# Substitutions in a minibinder against thioredoxin

The binder covers a surface of thioredoxin made up of an exposed β-strand edge, the helices beside it near the C-terminus, and the loop joining those helices. Every structure and binding outcome here comes from computer prediction rather than measurement.

Target sequence: MSTHEITLENFGATVEQDGIVLLDFWAGWCGPCRQFAPVFDKAAQAHPDITFGKIDTEAQQQLAGSLGIRSIPTLMAFRDGVLVFNQPGALPAAQFEQLIDAVEGLDMDEVRAEIAKSESDQASS

Starting binder: QSLARIFNLVFLPPDKNGKQLPPLLALMDKNGNVSAIVLRKKYDEGDEESKEYYAEAEEYIKSPEFKEMMRKFFEENYPEELERLRQ

Co-folded model of the target and the binder:
């Protein structure tokens, strides 16, 4: 599977879908981004059930700014619309696969329960 | 509207005996209180080695060192999300 270009227009729909979405924030001038790209692309081929998206931070300055991106590369992972990983830096291939395995292993009922606890504090009666 | 908590997966270094510890899902609320969920494999059962593996992680996530490390991490890497939480 190939990676997807993510823009301000499609970001919301992409990350809100059920399943796993991995995002690579990059720029052409960024040497470490170029070194990480083949790791990300190879994982996309190995995991066709996962959405791999790339954000060109020069083309998408407003999107990157609104998400608080301050250095690149930065990786984000969403599962079922919940942001569960947001960290600057590239990962070696083994660690990136470890991240993917951890996202796949999340108990999303438990995660949703943690979210619901705070919302129920406002919804008395 | 805003999330009441922010989340981040965390991978621990091997323990003192070189054993890998389970990954964690760390979370922080609007008041800066950190907690974590230890990720358990569905295949996993209650044999003694598995119980010790998860018990070690459960103790670590209670430690002040872990909580302070994660609070700093969230403050540095989730500034926009924290700003929204505190409004």
């Amino acid at each position: 599977m190939s990676t997807h270009e993510i823009t301000l227009e499609n970001f919301g729909a992409t990350v809100e879908q059920d399943g796993i979405v991995l995002l690579d924030f990059w720029a052409g001038w960024c040497g470490p981004c170029r070194q990480f790209a083949p790791v990300f692309d190879k994982a996309a081929q190995a995991h066709p059930d996962i959405t791999f998206g790339k954000i060109d931070t020069e083309a998408q300055q407003q999107l990157a700014g609104s998400l608080g991106i301050r250095s690149i590369p930065t990786l984000m992972a969403f599962r079922d619309g919940v942001l569960v990983f947001n960290q600057p830096g590239a990962l070696p291939a083994a660690q990136f696969e470890q991240l993917i395995d951890a996202v796949e292993g999340l108990d999303m009922d438990e995660v949703r329960a943690e979210i619901a606890k705070s919302e129920s504090d406002q919804a008395s009666s | 509207q805003s999330l009441a908590r922010i989340f981040n997966l965390v991978f621990l270094p091997p323990d003192k005996n070189g054993k890998q510890l389970p990954p964690l899902l760390a979370l922080m609320d609007k008041n800066g209180n950190v907690s974590a969920i230890v990720l358990r494999k569905k295949y996993d059962e209650g044999d003694e080695e598995s119980k010790e593996y998860y018990a070690e992680a459960e103790e670590y996530i209670k430690s002040p060192e872990f909580k302070e490390m994660m609070r700093k991490f969230f403050e540095e890497n989730y500034p926009e999300e924290l700003e929204r939480l505190r409004q």

Each mutant is built on the running best and compared with it, beginning with the starting binder.

## The strand edge and its neighbors

The first mutant combines L27E, in the binder's second strand, with Y78R, in a loop. It is predicted to destabilize the complex severely, leaving no reliable binding pose. Leu27 rested against target Glu114, and Tyr78 against target Leu83 and Asn86. A glutamate beside Glu114 could be repelled, but either substitution might be responsible. Neither is kept.

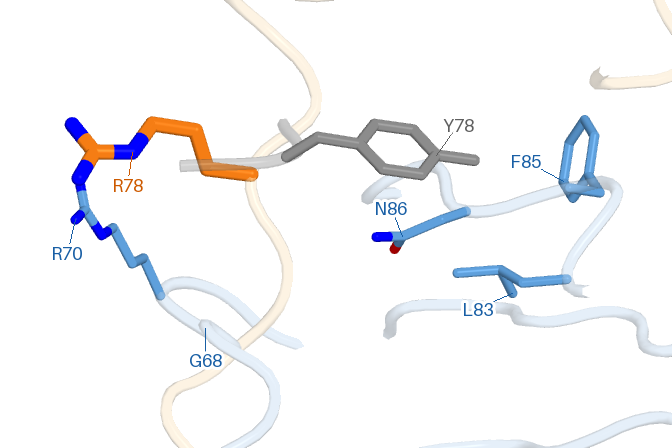
Y78R, overlaid on the earlier design's pose near target Leu83, Phe85 and Asn86, with the old side chain gray, the new one orange and target residues blue. Dashes in these pictures mark polar contacts in a single prediction; the text follows the consensus of the predictions, so the two can differ.

F7Q, in the first strand, is predicted to boost binding and becomes the running best. Phe7 lay against target Val82, Val111, Glu114 and Ile115. Gln7 instead hydrogen bonds to the backbone of target Leu83, while binder Leu9 gains contact with target Val84 and a few contacts elsewhere lapse. An exposed strand edge offers unpaired backbone groups, which plausibly suit an amide better than a ring.

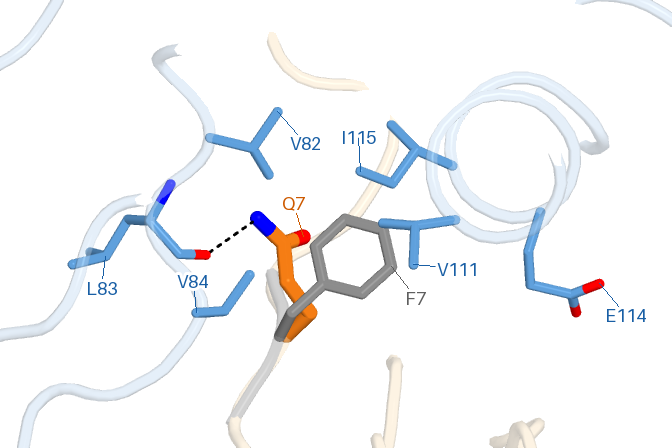
F7Q with target Val82, Leu83, Val111 and Ile115.

## Along the C-terminal helix

With I37L, in the third strand, predicted affinity holds steady, so Ile37 stays. Both isomers touch target Glu110, Val111 and Glu114, suggesting that the position of the branch matters little here.

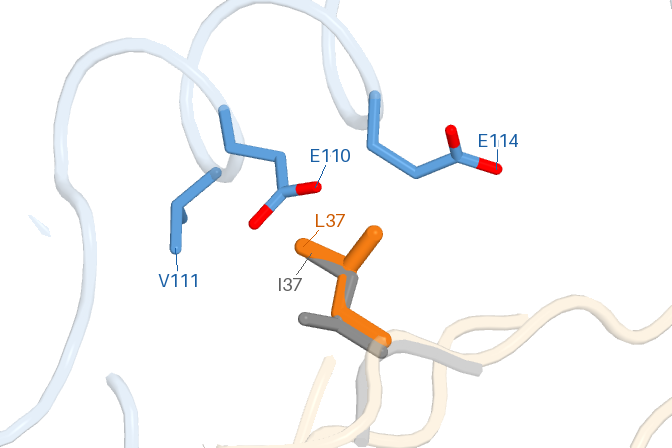
I37L with target Glu110, Val111 and Glu114.

Pairing R5M, in the N-terminal loop, with L27F is predicted to stabilize the complex, and both carry forward. Arg5 hydrogen bonded to the backbone of target Glu114 and touched Ile115; Met5 lies against target Ser118. Phe27 keeps the leucine's contact with target Glu114 but loses Ile115. These contacts do not explain the gain or show which substitution supplies it.

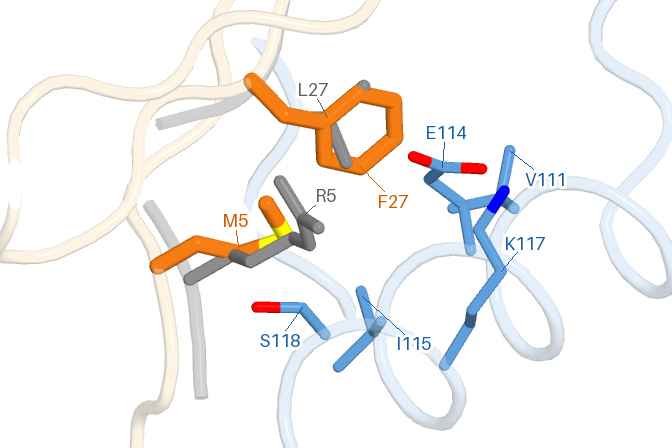
R5M and L27F with target Glu114, Ile115 and Ser118.

A4M, in the same loop, leaves predicted binding about where it was and is dropped. Ala4 already meets target Ser118 and Glu119. Methionine also reaches Gln122, but extra contact with this polar surface seems to be worth little by itself.

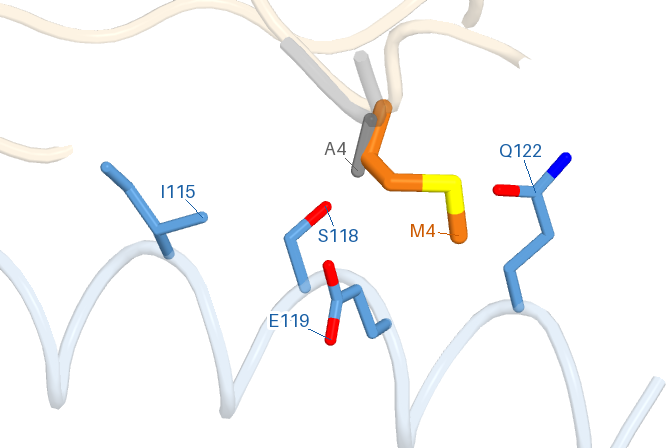
A4M with target Ser118, Glu119 and Gln122.

## Between the strand and the helices

Predicted affinity falls sharply with L9F, I37F and K41Y together, and the mutant, which has no dependable pose, is discarded. Leu9, in the first strand, paired its backbone with target Val84 and nestled against Val84, Ala102 and Val103. Ile37 touched target Glu110 and Val111, and the loop residue Lys41 touched target Gly105. Aromatic rings may overcrowd these sites, though no single one can be blamed.

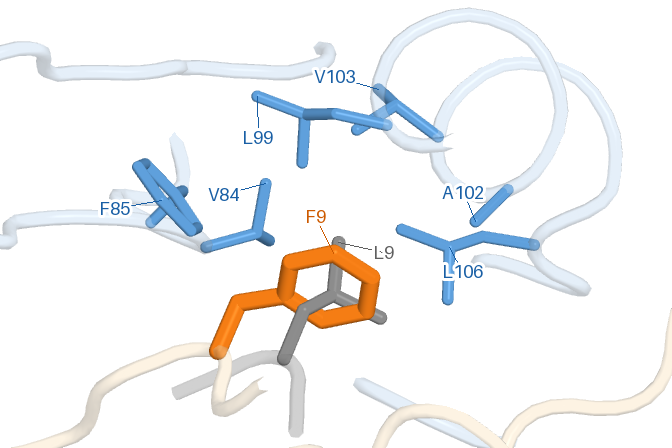
L9F with target Val84, Leu99, Ala102 and Val103.

The combination A4H, M5K and L9W is predicted to diminish binding greatly and is also set aside. No credible pose remains to show what replaces the contacts of Ala4 and Met5 around target Ser118, or those of Leu9. Tryptophan may be too large to let position 9 pair with target Val84, but the loop changes could also contribute.

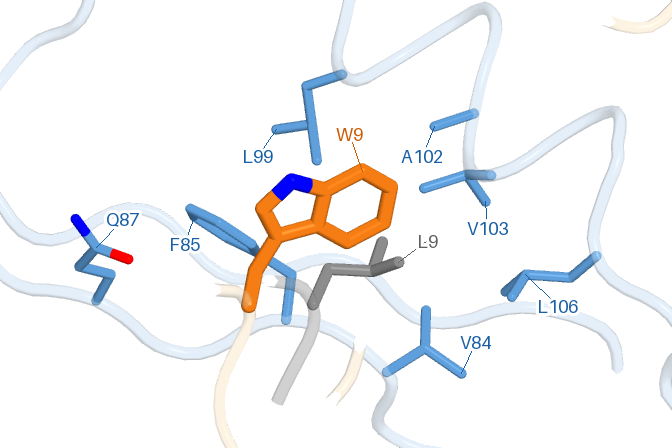
L9W with target Val84, Leu99, Ala102 and Val103.

## The N-terminus and the binder's sheet

S2Y makes no real difference to predicted affinity and is not retained. Serine and tyrosine both only graze target Glu119 from the N-terminal loop, and a new contact between binder Lys30 and target Gln122 brings no evident benefit.

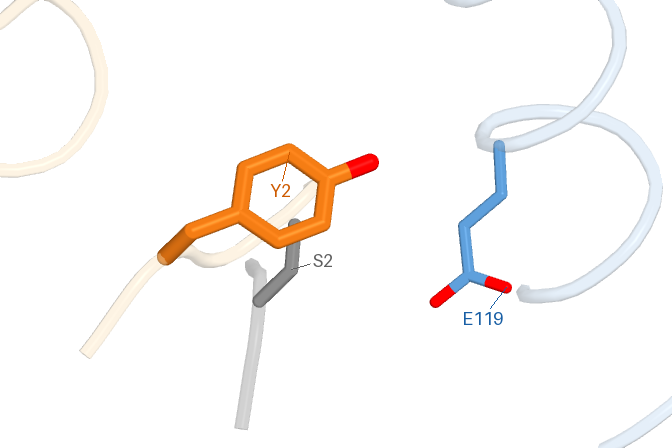
S2Y with target Glu119.

L25W, in the second strand, is predicted to destabilize the complex, so Leu25 stays. Leucine sat against the hydrophobic target residues Val84, Leu106 and Val111. Tryptophan trades Val84 for Glu114, and binder Ser35 loses its hydrogen bond to that glutamate. Although binder Met5 and Leu9 pick up contacts, the large ring probably disturbs a close fit.

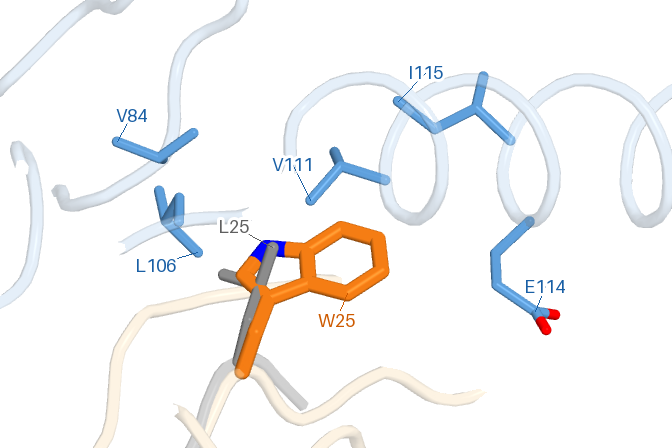
L25W with target Val84, Leu106, Val111 and Glu114.

Predicted affinity falls with the reversion Q7F, and Gln7 is retained. The ring returns to target Val82, Val111 and Ile115 at the cost of the hydrogen bond to Leu83. Binder Leu25 and Ile37 also lose target Val111, and Ser35 loses its bond to target Glu114. Phenylalanine here may hold the neighboring strands away from the helix.

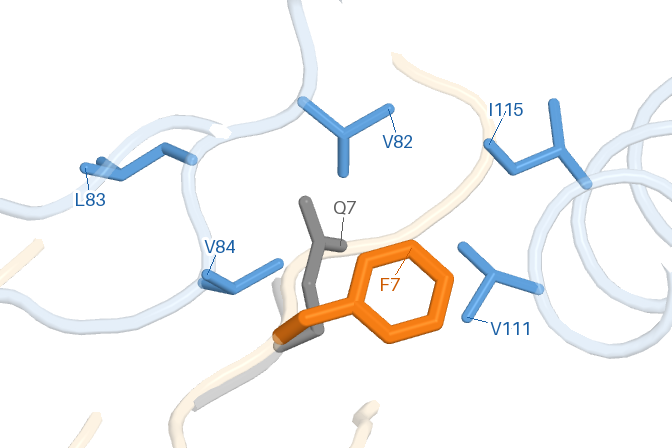
Q7F with target Val82, Leu83, Val111 and Ile115.

N33I, in the third strand, is neutral for predicted binding and goes no further. Neither side chain makes lasting contact with the target, so the added hydrophobic surface apparently has nothing to cover.

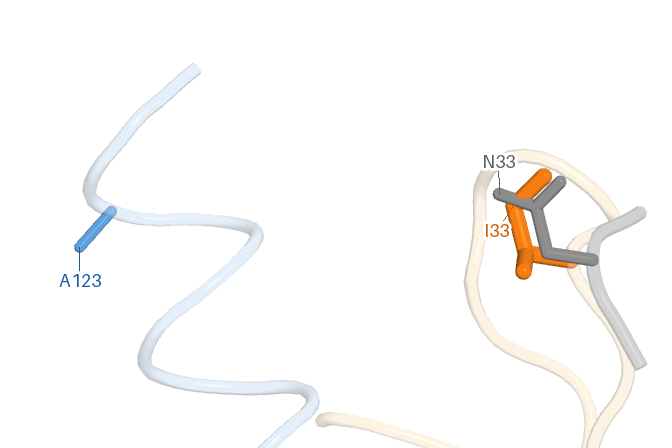
N33I with target Ala123.

## The loops and the rim

L39I, in the loop after the third strand, is predicted to boost binding and joins the running best. Leucine touched target Ala102 and Leu106; isoleucine keeps both and adds Gly105. Branching nearer the backbone may let it fill the shallow surface that glycine, lacking a side chain, leaves open.

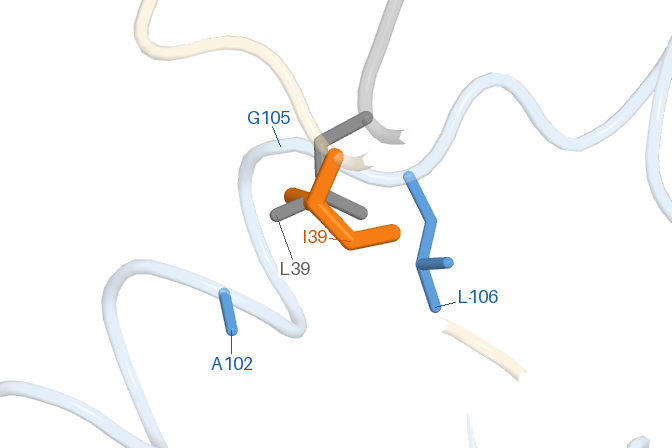
L39I with target Ala102, Gly105 and Leu106.

For M5N, predicted affinity is essentially unchanged, and Met5 remains. Asparagine preserves the contact with target Ser118 and adds a hydrogen bond to it. At an exposed site, such a bond may merely replace one to water.

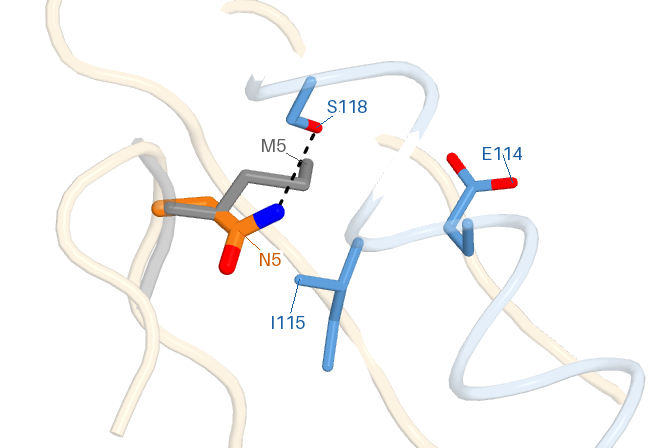
M5N with target Glu114, Ile115 and Ser118.

E80Y, in the binder's third helix, has no appreciable effect on predicted binding and is left behind. Glu80 only brushed target Gly68 and Arg70. Tyrosine settles against Gly68, but this peripheral contact seems to contribute little.

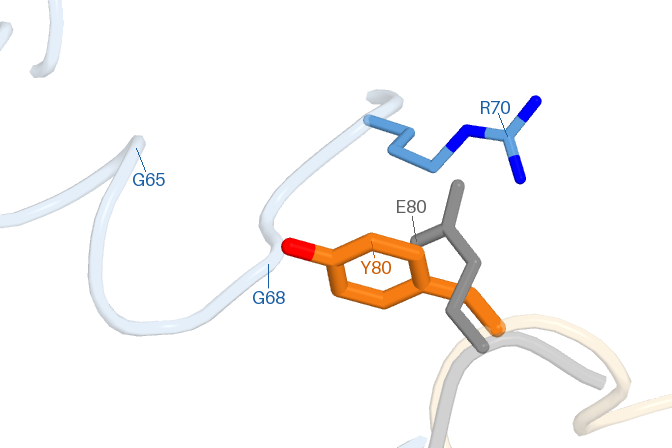
E80Y with target Gly68 and Arg70.

Together, A4I, L9I and K41S are predicted to stabilize the complex, giving a new running best. Ile4 keeps alanine's contacts with target Ser118 and Glu119 and its backbone hydrogen bond to Gln122, and now also leans on Gln122. Leu9, in this running best, was touching target Val84 and Phe85; Ile9 keeps the backbone pairing with Val84 and fits against Val84, Leu99, Ala102 and Val103. Ser41 hydrogen bonds to target Asp101, where lysine had no stable partner, and binder Lys42 gains a salt bridge to target Glu104. Isoleucine suits both a strand and a hydrophobic pocket, but the credit cannot be divided among these substitutions.

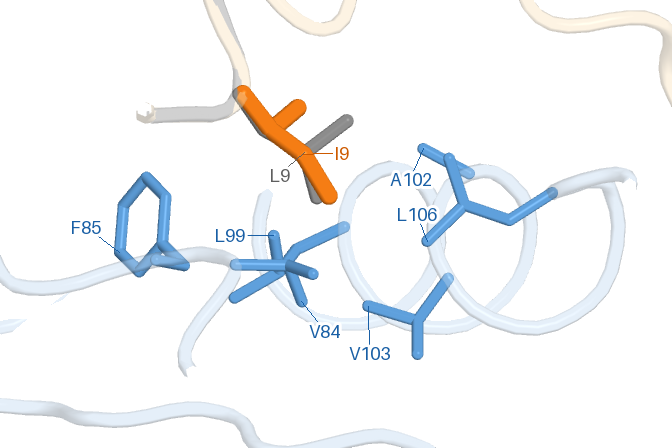
L9I with target Val84, Leu99, Ala102 and Val103.

F27Y with E80L is predicted to diminish binding, and neither is adopted. Tyr27 keeps the ring's contact with target Glu114 and adds a hydrogen bond, but binder Ser35 loses its own bond there, and Met5 slips off target Glu114 and Ser118. Glu80 had by now formed a salt bridge with target Arg70, which leucine scarcely reaches. Either competition for Glu114 or the missing charge could explain the loss.

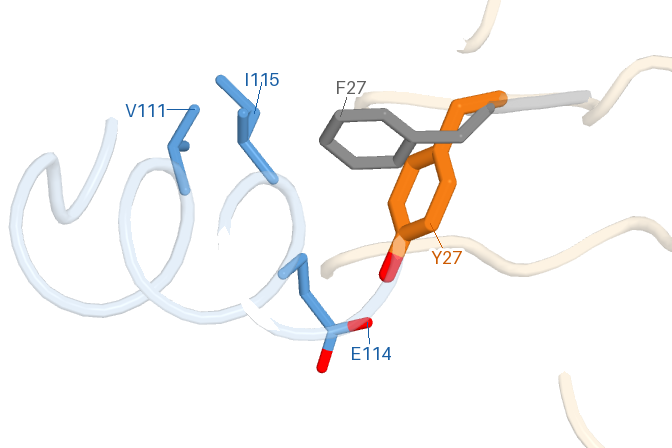
F27Y with target Val111, Glu114 and Ile115.

## Around target Leu106

The mutant carrying L25Y, I39F and E81Y is predicted to destabilize the complex drastically; it yields no trustworthy pose and is rejected. Leu25 and Ile39 both rested on target Leu106, while Glu81, in the third helix, hardly met target Asn86. Crowding by rings around Leu106 would fit the L25W result, although this mutant isolates no cause.

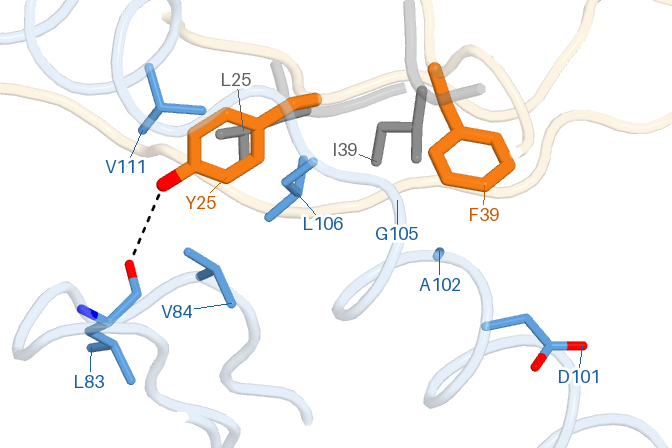
L25Y and I39F with target Val84, Ala102, Gly105 and Leu106.

With M5L, L25A and I39L, predicted affinity falls steeply, and the running best stands. Leu5 gives up methionine's contacts with target Glu114 and Ile115 and only skims Ser118. Ala25 loses target Val84 and Val111 and barely reaches Leu106, while Leu39 loses target Gly105. Binder Phe27 gains target Val111, but Ile4 loses its backbone bond to target Gln122. A cavity at position 25 probably compounds the return to the less favored leucine at 39.

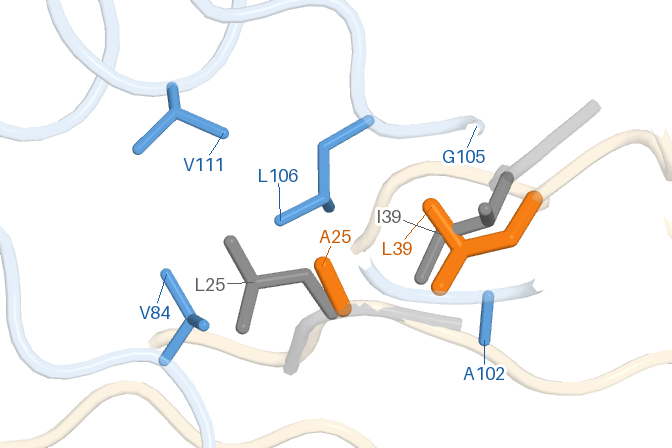
I39L and L25A with target Val84, Ala102, Gly105, Leu106 and Val111.

## The resulting interface

The best design overall carries A4I, R5M, F7Q, L9I, L27F, L39I and K41S. It is predicted to bind far better than the starting binder, with a confidently modelled interface.

Final binder: QSLIMIQNIVFLPPDKNGKQLPPLLAFMDKNGNVSAIVIRSKYDEGDEESKEYYAEAEEYIKSPEFKEMMRKFFEENYPEELERLRQ

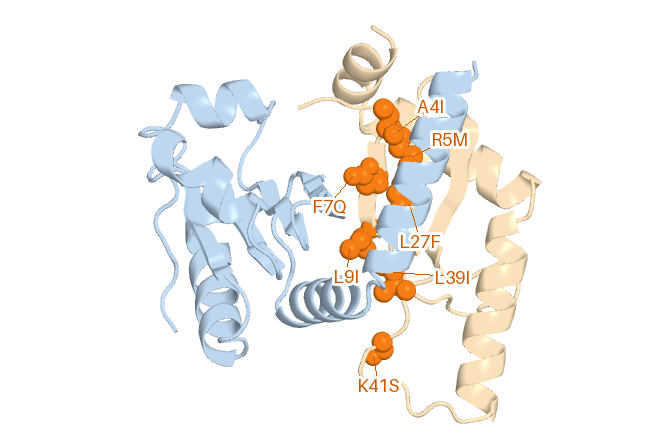
The whole final complex, with the target pale blue, the binder pale orange and side chains that differ from the start as orange spheres.

The predictions favor a binder that pairs with the target's strand edge: Gln7 bonds to the backbone of target Leu83, position 9 to Val84, and Asn8 and Tyr78 to Asn86. Beside that edge, they favor medium aliphatic side chains, namely Ile9, Leu25 and Ile39, over the patch formed by target Val84, Leu99, Ala102, Val103, Leu106 and Val111. The support is most direct for Gln7, Leu25 and Ile39, each compared with an alternative in a single substitution.

At the rim, the favored design matches polar partners, with binder Ser35, Ser41, Lys42 and Glu80 meeting target Glu114, Asp101, Glu104 and Arg70, respectively. Ile4, Met5 and Phe27 lie along the C-terminal helix, while positions 2 and 33 seem to matter little.

The predictions argue against phenylalanine at 7 and tryptophan at 25. More tentatively, since these came in combinations, they also disfavor aromatic rings at 9 and 39, alanine or tyrosine at 25, and an acidic side chain at 27 facing target Glu114.